A binder for this site on 2-epi-5-epi-valiolone epimerase faces a mixed chemical problem. An exposed β-strand edge offers backbone groups that need hydrogen-bond partners once water is displaced, while nonpolar, acidic and basic side chains lie close together around it. Nothing here is measured: all structures and outcomes are computational predictions.

The target sequence is: MSLPGLVGTDHIGFTVPDLEQAHDFFVRILGCTHVYTLGPYAHDDDWMKEHLNVHPRTVMRELRFYRCGRGANFEVFDYEPADGQAPAPRNSDVGGHHLAFYVQDLDAAVTYLQSEGIEVLGEPTTSRNASEGQRWVYFLSPWGMQFELVSFPNGKAYEADAEVLLWNPNHPAD

The starting design, a 75-residue minibinder, is: MRLVVRFPSSDYSVYKKNLMKAALETGATVLIINHGDYIVAYIDFPDERRMRAFVERLASLNPDAREIARRLRLQ

Computed backbone of the complex, before any changes:
Amino acid sequence: MSLPGLVGTDHIGFTVPDLEQAHDFFVRILGCTHVYTLGPYAHDDDWMKEHLNVHPRTVMRELRFYRCGRGANFEVFDYEPADGQAPAPRNSDVGGHHLAFYVQDLDAAVTYLQSEGIEVLGEPTTSRNASEGQRWVYFLSPWGMQFELVSFPNGKAYEADAEVLLWNPNHPAD
Amino acid sequence: MRLVVRFPSSDYSVYKKNLMKAALETGATVLIINHGDYIVAYIDFPDERRMRAFVERLASLNPDAREIARRLRLQ
């Protein structure tokens, strides 16, 4: 038995150091739409710890919700923890992560990011084996969060043999 | 109970700053919905006492916040 009624990934939430910097990145650079803002949340009891798993005196100053194409939405937070901020984990640390966007023209996207001063890590690389057909490259947001660009206009090699295909942003209804 | 205010997008920073500050200090939460050319802010309260505390605090912050407080409408 698995989780009853699971439909799919609704959104990805994360904390940023500067919400105006993140807003410019998501809206101007990535072309996302800012849909709404909510906040603040602060409690003088244990509610923040019990429901949000943060220090009880943490202030959630505000969050902003973004719609970014036909993928999961983003919930971007400005938290002020009472015991200070920790540095972001490295990509290789437990909790390290990246978010990937599908783009139709990887080389054009890289050129655009570089023209905006975004740090692209190395150069586009061709995937091998099961992911053959894909090209990819990592980049960093202005605050150092890791993202990825991918493109596989003709699919990936594993698709020829798989009974279940990964969800594909080019076919969001599938 | 819900208070609401509609304002042009050019006033976003002034409204957000003052509404969020009053909300933090009185235990309220603000919802701000972006409609493009205009924005609507909503503040929900469990009772009238909390609503009055919010409006009173907001009106006392500065002249801009006092004008925002004057424009709030019960919905």

In the starting model, the binder's second strand pairs with the target's strand edge, and its first helix lies across the neighboring side chains. Each trial is compared with the parent, the best design so far. Residues belong to the binder unless marked as the target's.

Trial 1 combines Ala23→Phe in the first helix with Asn34→Leu in the second strand. Ala23 rests on target Pro40, and Asn34 hydrogen-bonds to the backbone of target His34 and Val35. The pair is strongly disfavored by the calculation, and no reliable binding mode emerges. Crowding by the ring or loss of the amide's hydrogen bond could be responsible.

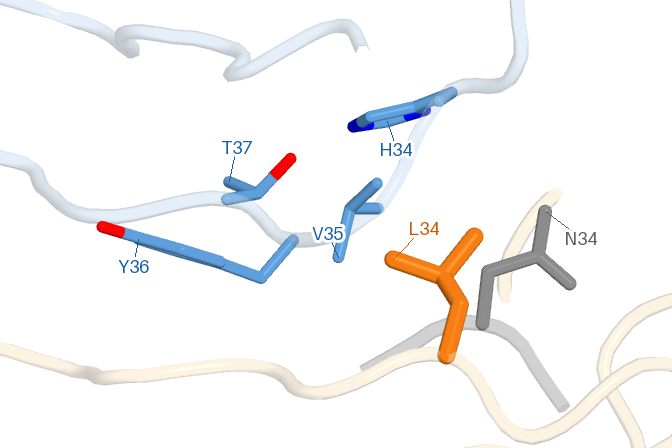
Asn34→Leu, with the old side chain in gray, the new one in orange, and target His34, Val35, Tyr36 and Thr37 in blue. The close-ups each come from a single predicted structure, whose polar contacts are dashed; some don't hold up in repeat predictions, and the text doesn't count them.

Trial 2 makes the swap Ser13→Pro at a first-helix position with no persistent target contact. The modelled interaction gets much weaker. Proline gains no contact, while Leu24 leaves target Val59 and Asn34 loses its bond to target His34. The local contacts do not explain these distant losses.

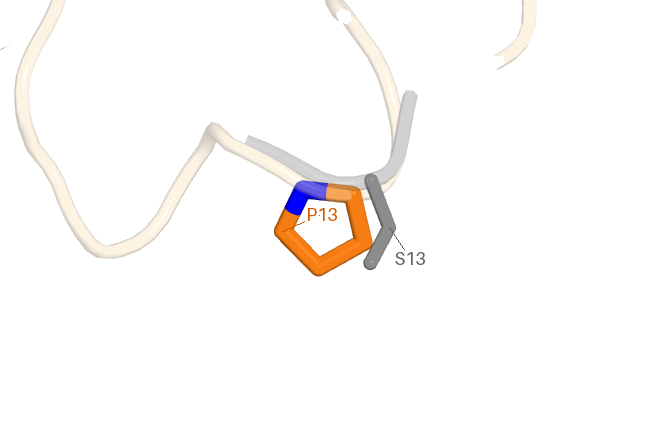
Ser13→Pro, with no target residue near enough to draw.

Trial 3 introduces Ala28→Gly in a loop that grazes target Pro40. The variant underperforms in silico. Glycine still grazes that proline and Met20 gains contact with target Glu62, but Asn34 loses its hydrogen bonds to the target backbone, suggesting that the strand pairing frays at that end.

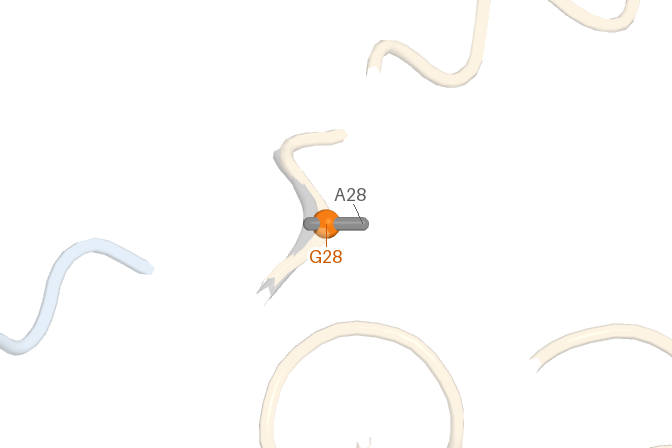
The loop swap Ala28→Gly, with no target residue drawn.

Trial 4 pairs Ala28→Gly, near target Pro40, with Ile39→Met, at a third-strand position lacking any lasting target contact. This combination is predicted to stabilize the complex and becomes the parent. Met39 brushes target His34, and Tyr12, Lys16 and Met20 gain contacts with target Arg64, Glu20 and Glu62, respectively, although Thr29 loses some of its own. Comparison with trial 3 credits methionine, at least alongside Gly28, perhaps through a small adjustment in how the binder sits.

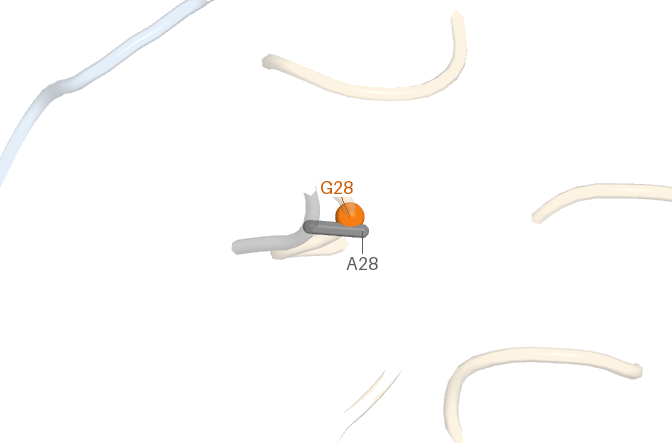
Ala28→Gly as modelled in trial 4, with no target residue drawn.

Trial 5 tests Lys16→Gln and Ala23→Val. Lys16 forms salt bridges with target Glu20 and Glu62, close to the like-charged target Arg64, while Ala23 meets target Pro40. The calculation disfavors the pair. Gln16 only skims the charged cluster, Val23 keeps the proline contact, and Met20 and Thr29 lose their packing against target Gly39. The branched valine may push the helix outward, but neither swap is isolated.

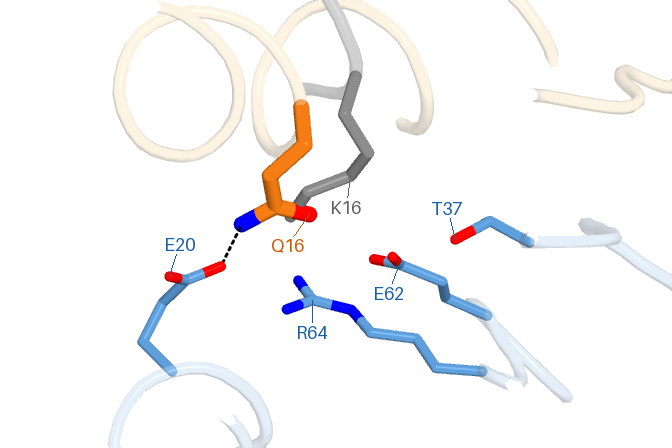
Lys16→Gln beside target Glu20, Thr37, Glu62 and Arg64.

Trial 6 brings together Tyr12→Phe, Lys16→Ile and Ile33→Arg. Tyr12 lies against target His34 and Arg64 and hydrogen-bonds to target Thr37 and Arg64; Lys16 bridges the target glutamates, and Ile33 touches target Tyr36. The design underperforms badly in silico. The binder adopts a different pose, with Phe12 on target Gln85, Ala86 and Pro87, Ile16 on target Pro17, and Arg33 salt-bridged to target Glu119. A new charge on the pairing strand may encourage this move.

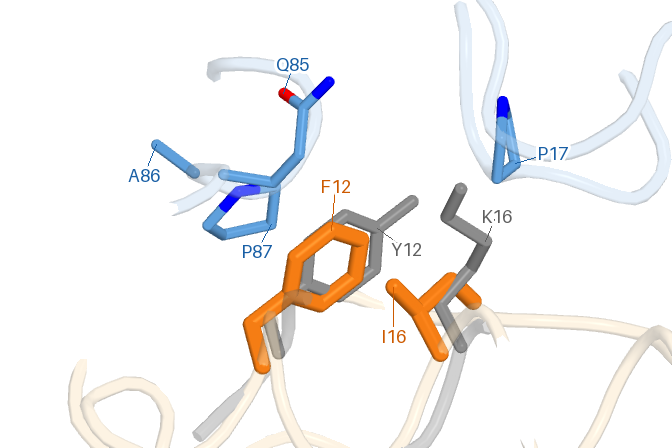
Tyr12→Phe and Lys16→Ile, with the old binder superposed on the new pose, near target Pro17, Gln85, Ala86 and Pro87.

Trial 7 makes Lys16→Arg at the charged cluster, Thr29→Ile against target Gly39, and Asn34→Gln where the binder bonds to target His34 and Val35. A large destabilization is predicted. Arg16 preserves the salt bridges, Ile29 shifts to target Tyr41, and Gln34 loses the hydrogen bonds. Glutamine's extra methylene plausibly misplaces the amide, though the other swaps may contribute.

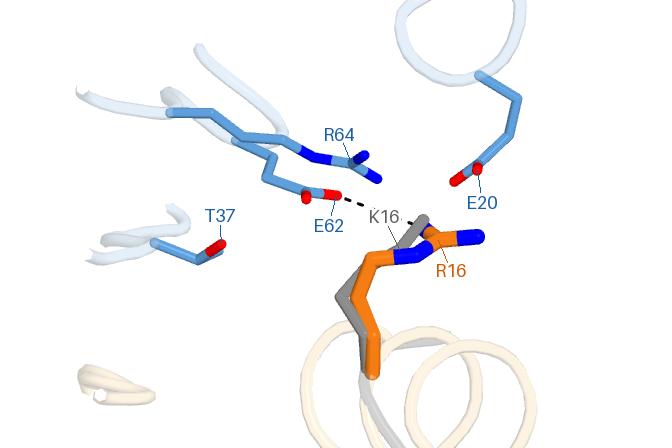
Lys16→Arg among target Glu20, Thr37, Glu62 and Arg64.

Trial 8 applies Tyr12→Asn to the ring that engages target His34, Thr37 and Arg64. The modelled interaction gets weaker. Asparagine holds no steady contact, probably because it is too short to reach the surface that the ring covers.

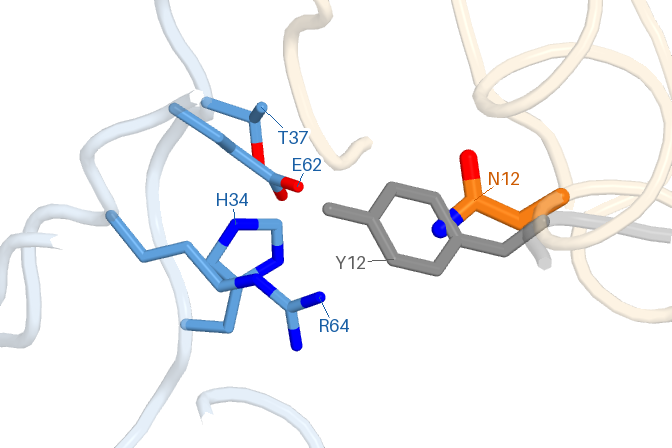
Tyr12→Asn with target His34, Thr37, Glu62 and Arg64.

Trial 9 combines Ala23→Gly, Leu24→Phe and Ile32→Val. Ala23 and Leu24 share target Pro40, Leu24 also reaches target Val59, and Ile32 pairs through its backbone with target Thr37. The set is heavily disfavored by the calculation. Phe24 and Val32 retain those contacts, but Gly23 loses its own, and Ile33 leaves target Tyr36. Glycine's missing methyl and poor helix propensity are possible causes.

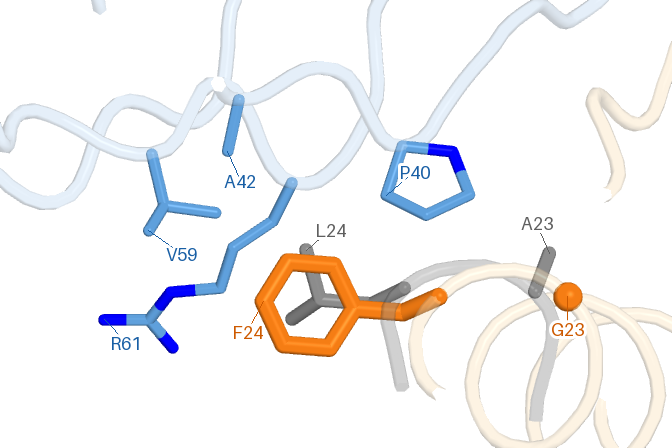
Leu24→Phe and Ala23→Gly near target Pro40, Ala42, Val59 and Arg61.

Trial 10 tests Tyr12→Phe alone, at the residue that hydrogen-bonds to target Thr37 and Arg64. The variant outperforms the parent in silico and replaces it. Phe12 nestles against target His34, Thr37 and Arg64 without those bonds. Together with trial 8, this suggests that the ring matters more than the hydroxyl, whose bonds may not repay the cost of shedding water.

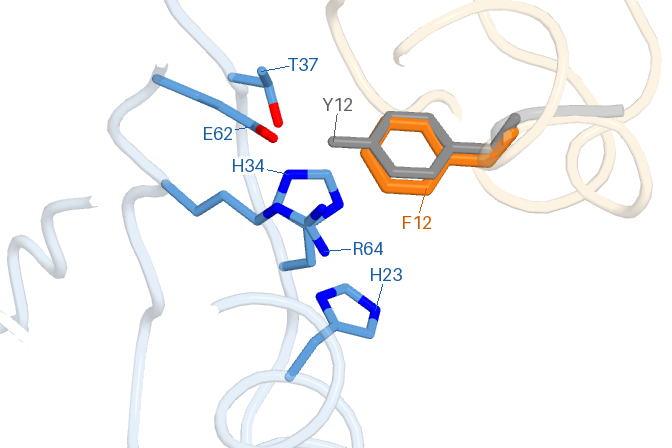
Tyr12→Phe with target His23, His34, Thr37, Glu62 and Arg64.

Trial 11 alters the second strand with Thr29→Tyr, Leu31→Asn and Ile32→Ser. Thr29 lightly contacts target Leu38 through Tyr41, Leu31 covers target Tyr36 and Leu38, and Ile32 pairs with target Thr37. The swaps are predicted to destabilize the complex severely, leaving no dependable pose. Small polar residues at 31 and 32 likely sacrifice both nonpolar burial and strand propensity.

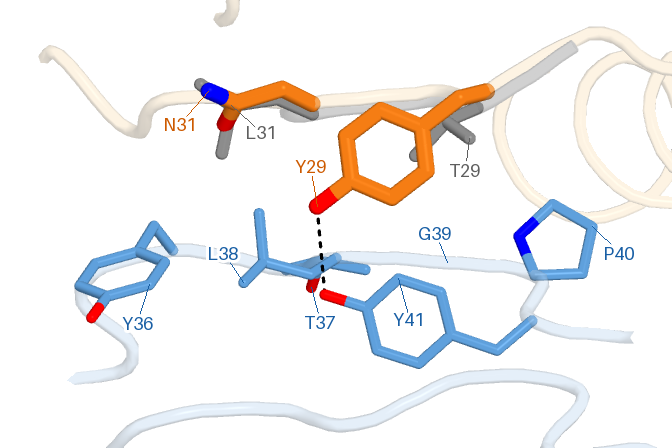
Thr29→Tyr and Leu31→Asn along target Tyr36 through Tyr41.

Trial 12 comprises Leu24→Ala, Ile33→Asn and Met39→Ile. Leu24 sits on target Pro40 and Val59, Ile33 now just skims target Val35 and Tyr36, and Met39 brushes target His34. In silico the design greatly underperforms and cannot be placed with confidence. Lost nonpolar surface and reversal of the earlier methionine swap may both count.

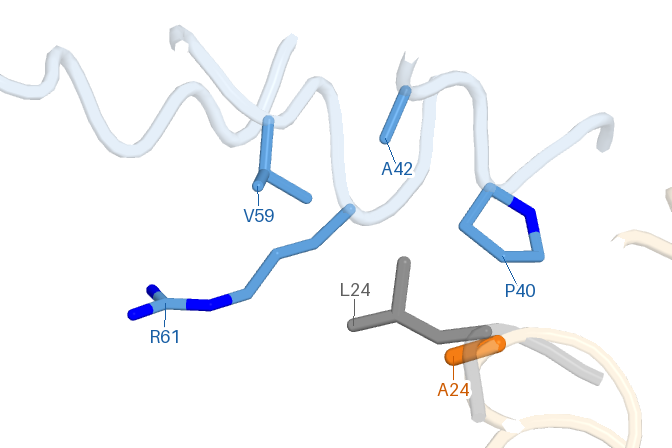
Leu24→Ala opposite target Pro40, Ala42, Val59 and Arg61.

Trial 13 reverses a charge with Lys21→Glu, at a helix position without a regular target partner. The modelled interaction is essentially unchanged, and the parent stays. Glu21 only grazes target Arg61, apparently too loosely for the opposite charges to matter.

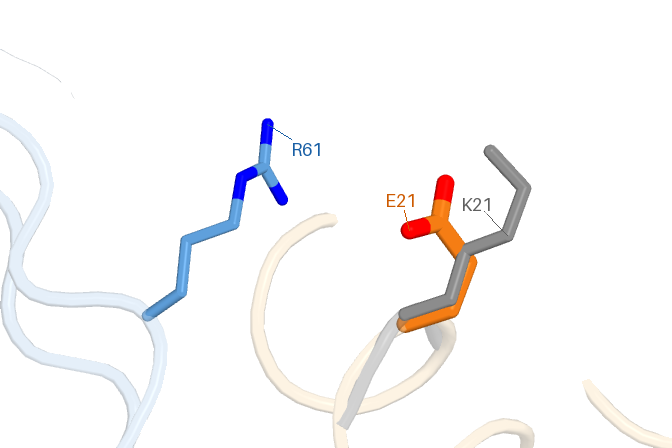
Lys21→Glu and target Arg61.

Trial 14 joins Ser13→Pro, Lys16→Val and Glu56→Arg. Ser13 lightly touches target Glu20, Lys16 bridges target Glu20 and Glu62, and Glu56, in the second helix, has no stable target contact. The calculation favors the trio, which becomes the parent. Pro13 stays near target Glu20, Val16 makes only glancing contacts, and Arg56 remains off the interface. Removing lysine may relieve repulsion from target Arg64, but no swap can be credited alone, and the contacts do not explain why proline is now tolerated.

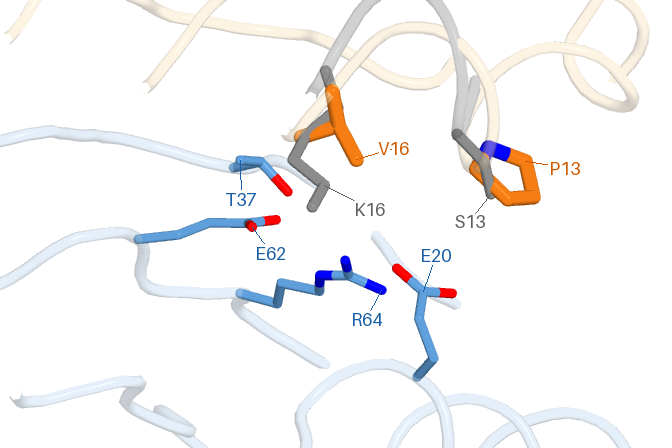
Lys16→Val and Ser13→Pro near target Glu20, Thr37, Glu62 and Arg64.

Trial 15 lengthens the side chain on target Pro40 with Ala23→Met. The swap is predicted to destabilize the complex. Met23 keeps that contact and Thr29 gains a bond to the backbone of target Gly39, but Met20 and Asn34 lose packing against target Leu38 and Val35, respectively. Extra bulk here probably shifts the binder.

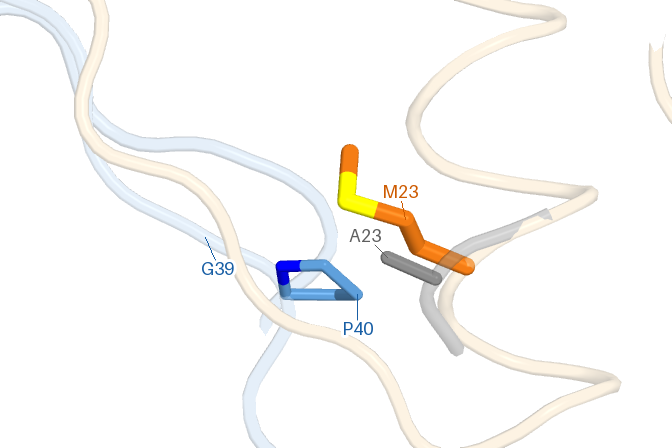
Ala23→Met beside target Gly39 and Pro40.

Trial 16 makes Met20→Leu, Ala23→Val and Leu24→Asp. Met20 spans target Leu38, Gly39 and Glu62, while the other two together cover target Pro40 and Val59. The modelled interaction becomes far weaker. Asp24 gains a salt bridge to target Arg61 but loses target Val59; Leu20 loses target Leu38, and Phe12 loses target Thr37. The new ion pair seemingly cannot make up for poorer nonpolar fit.

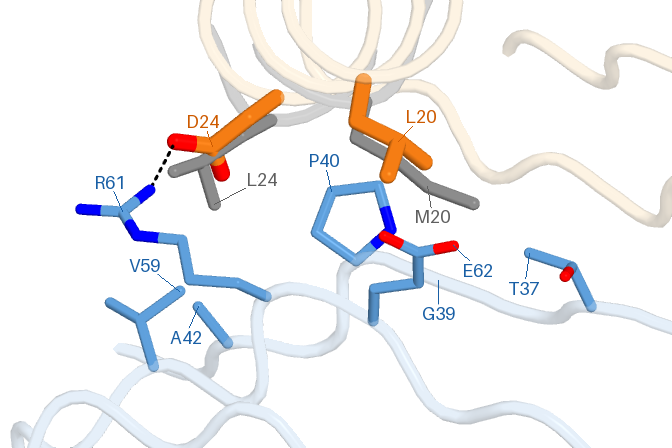
Met20→Leu and Leu24→Asp with target Gly39, Pro40, Val59, Arg61 and Glu62.

Trial 17 introduces Val40→Ile at a third-strand position that does not engage the target. The calculation is about neutral, so the parent is retained. Isoleucine also stays out of the interface, which likely explains the indifference.

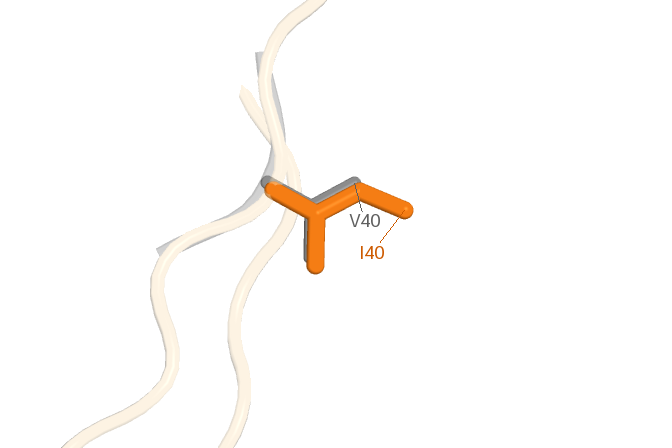
Val40→Ile, with no target residue within drawing range.

Trial 18 combines Pro13→Ala, Val30→Ile and Asn34→Tyr. Pro13 grazes target Glu20, Val30 pairs with target Gly39, and Asn34 bonds to target His34 and Val35. The variant underperforms by a wide margin in silico. Backbone pairing survives and Tyr34 lies across target Thr33, His34 and Val35, but the bond to target His34 disappears, and Phe12 and Met20 lose some packing. A ring may be a poor substitute for the short amide, although that swap is not isolated.

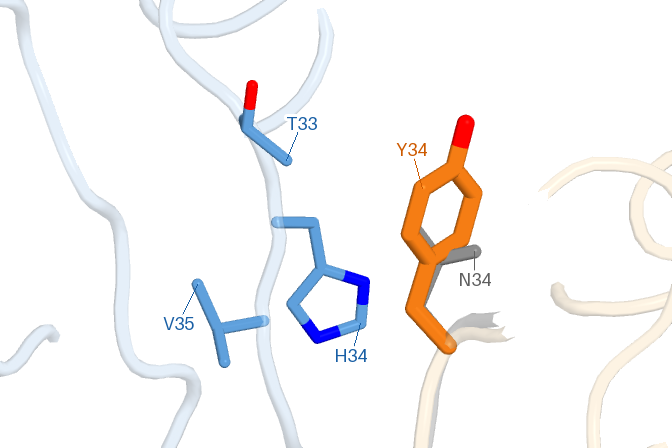
Asn34→Tyr against target Thr33, His34 and Val35.

The best design is that of trial 14, which far outperforms the start in silico and has a confidently predicted interface. It carries Tyr12→Phe, Ser13→Pro, Lys16→Val, Ala28→Gly, Ile39→Met and Glu56→Arg.

Its sequence is: MRLVVRFPSSDFPVYVKNLMKAALETGGTVLIINHGDYMVAYIDFPDERRMRAFVRRLASLNPDAREIARRLRLQ

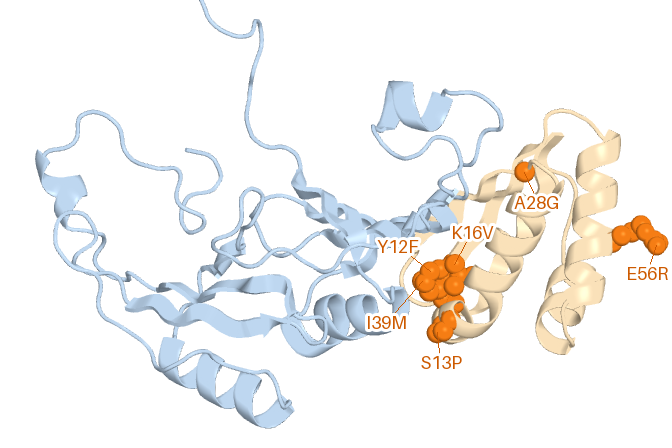
The final complex, with the target in pale blue, the binder in pale orange, and side chains that differ from the start as orange spheres.

For this target, the predictions favor a binder strand whose backbone at positions 30, 32 and 34 pairs with target Gly39, Thr37 and Val35. That strand carries nonpolar Leu31 over target Tyr36 and Leu38, Ile32 against target Thr37, and the short amide of Asn34 at the backbone of target His34. On the helix, they favor phenylalanine at 12 against target His34, Thr37 and Arg64, flexible methionine at 20 across target Leu38, Gly39 and Glu62, small alanine at 23 on target Pro40, and leucine at 24 on target Pro40 and Val59. Methionine at 39 appears to help from the periphery, whereas salt bridges from position 16 are dispensable. The calculations argue against losing the ring at 12 or enlarging 23 and, on the less direct evidence of combined swaps, against replacing Asn34 or putting polar side chains at 24 and 31 through 33.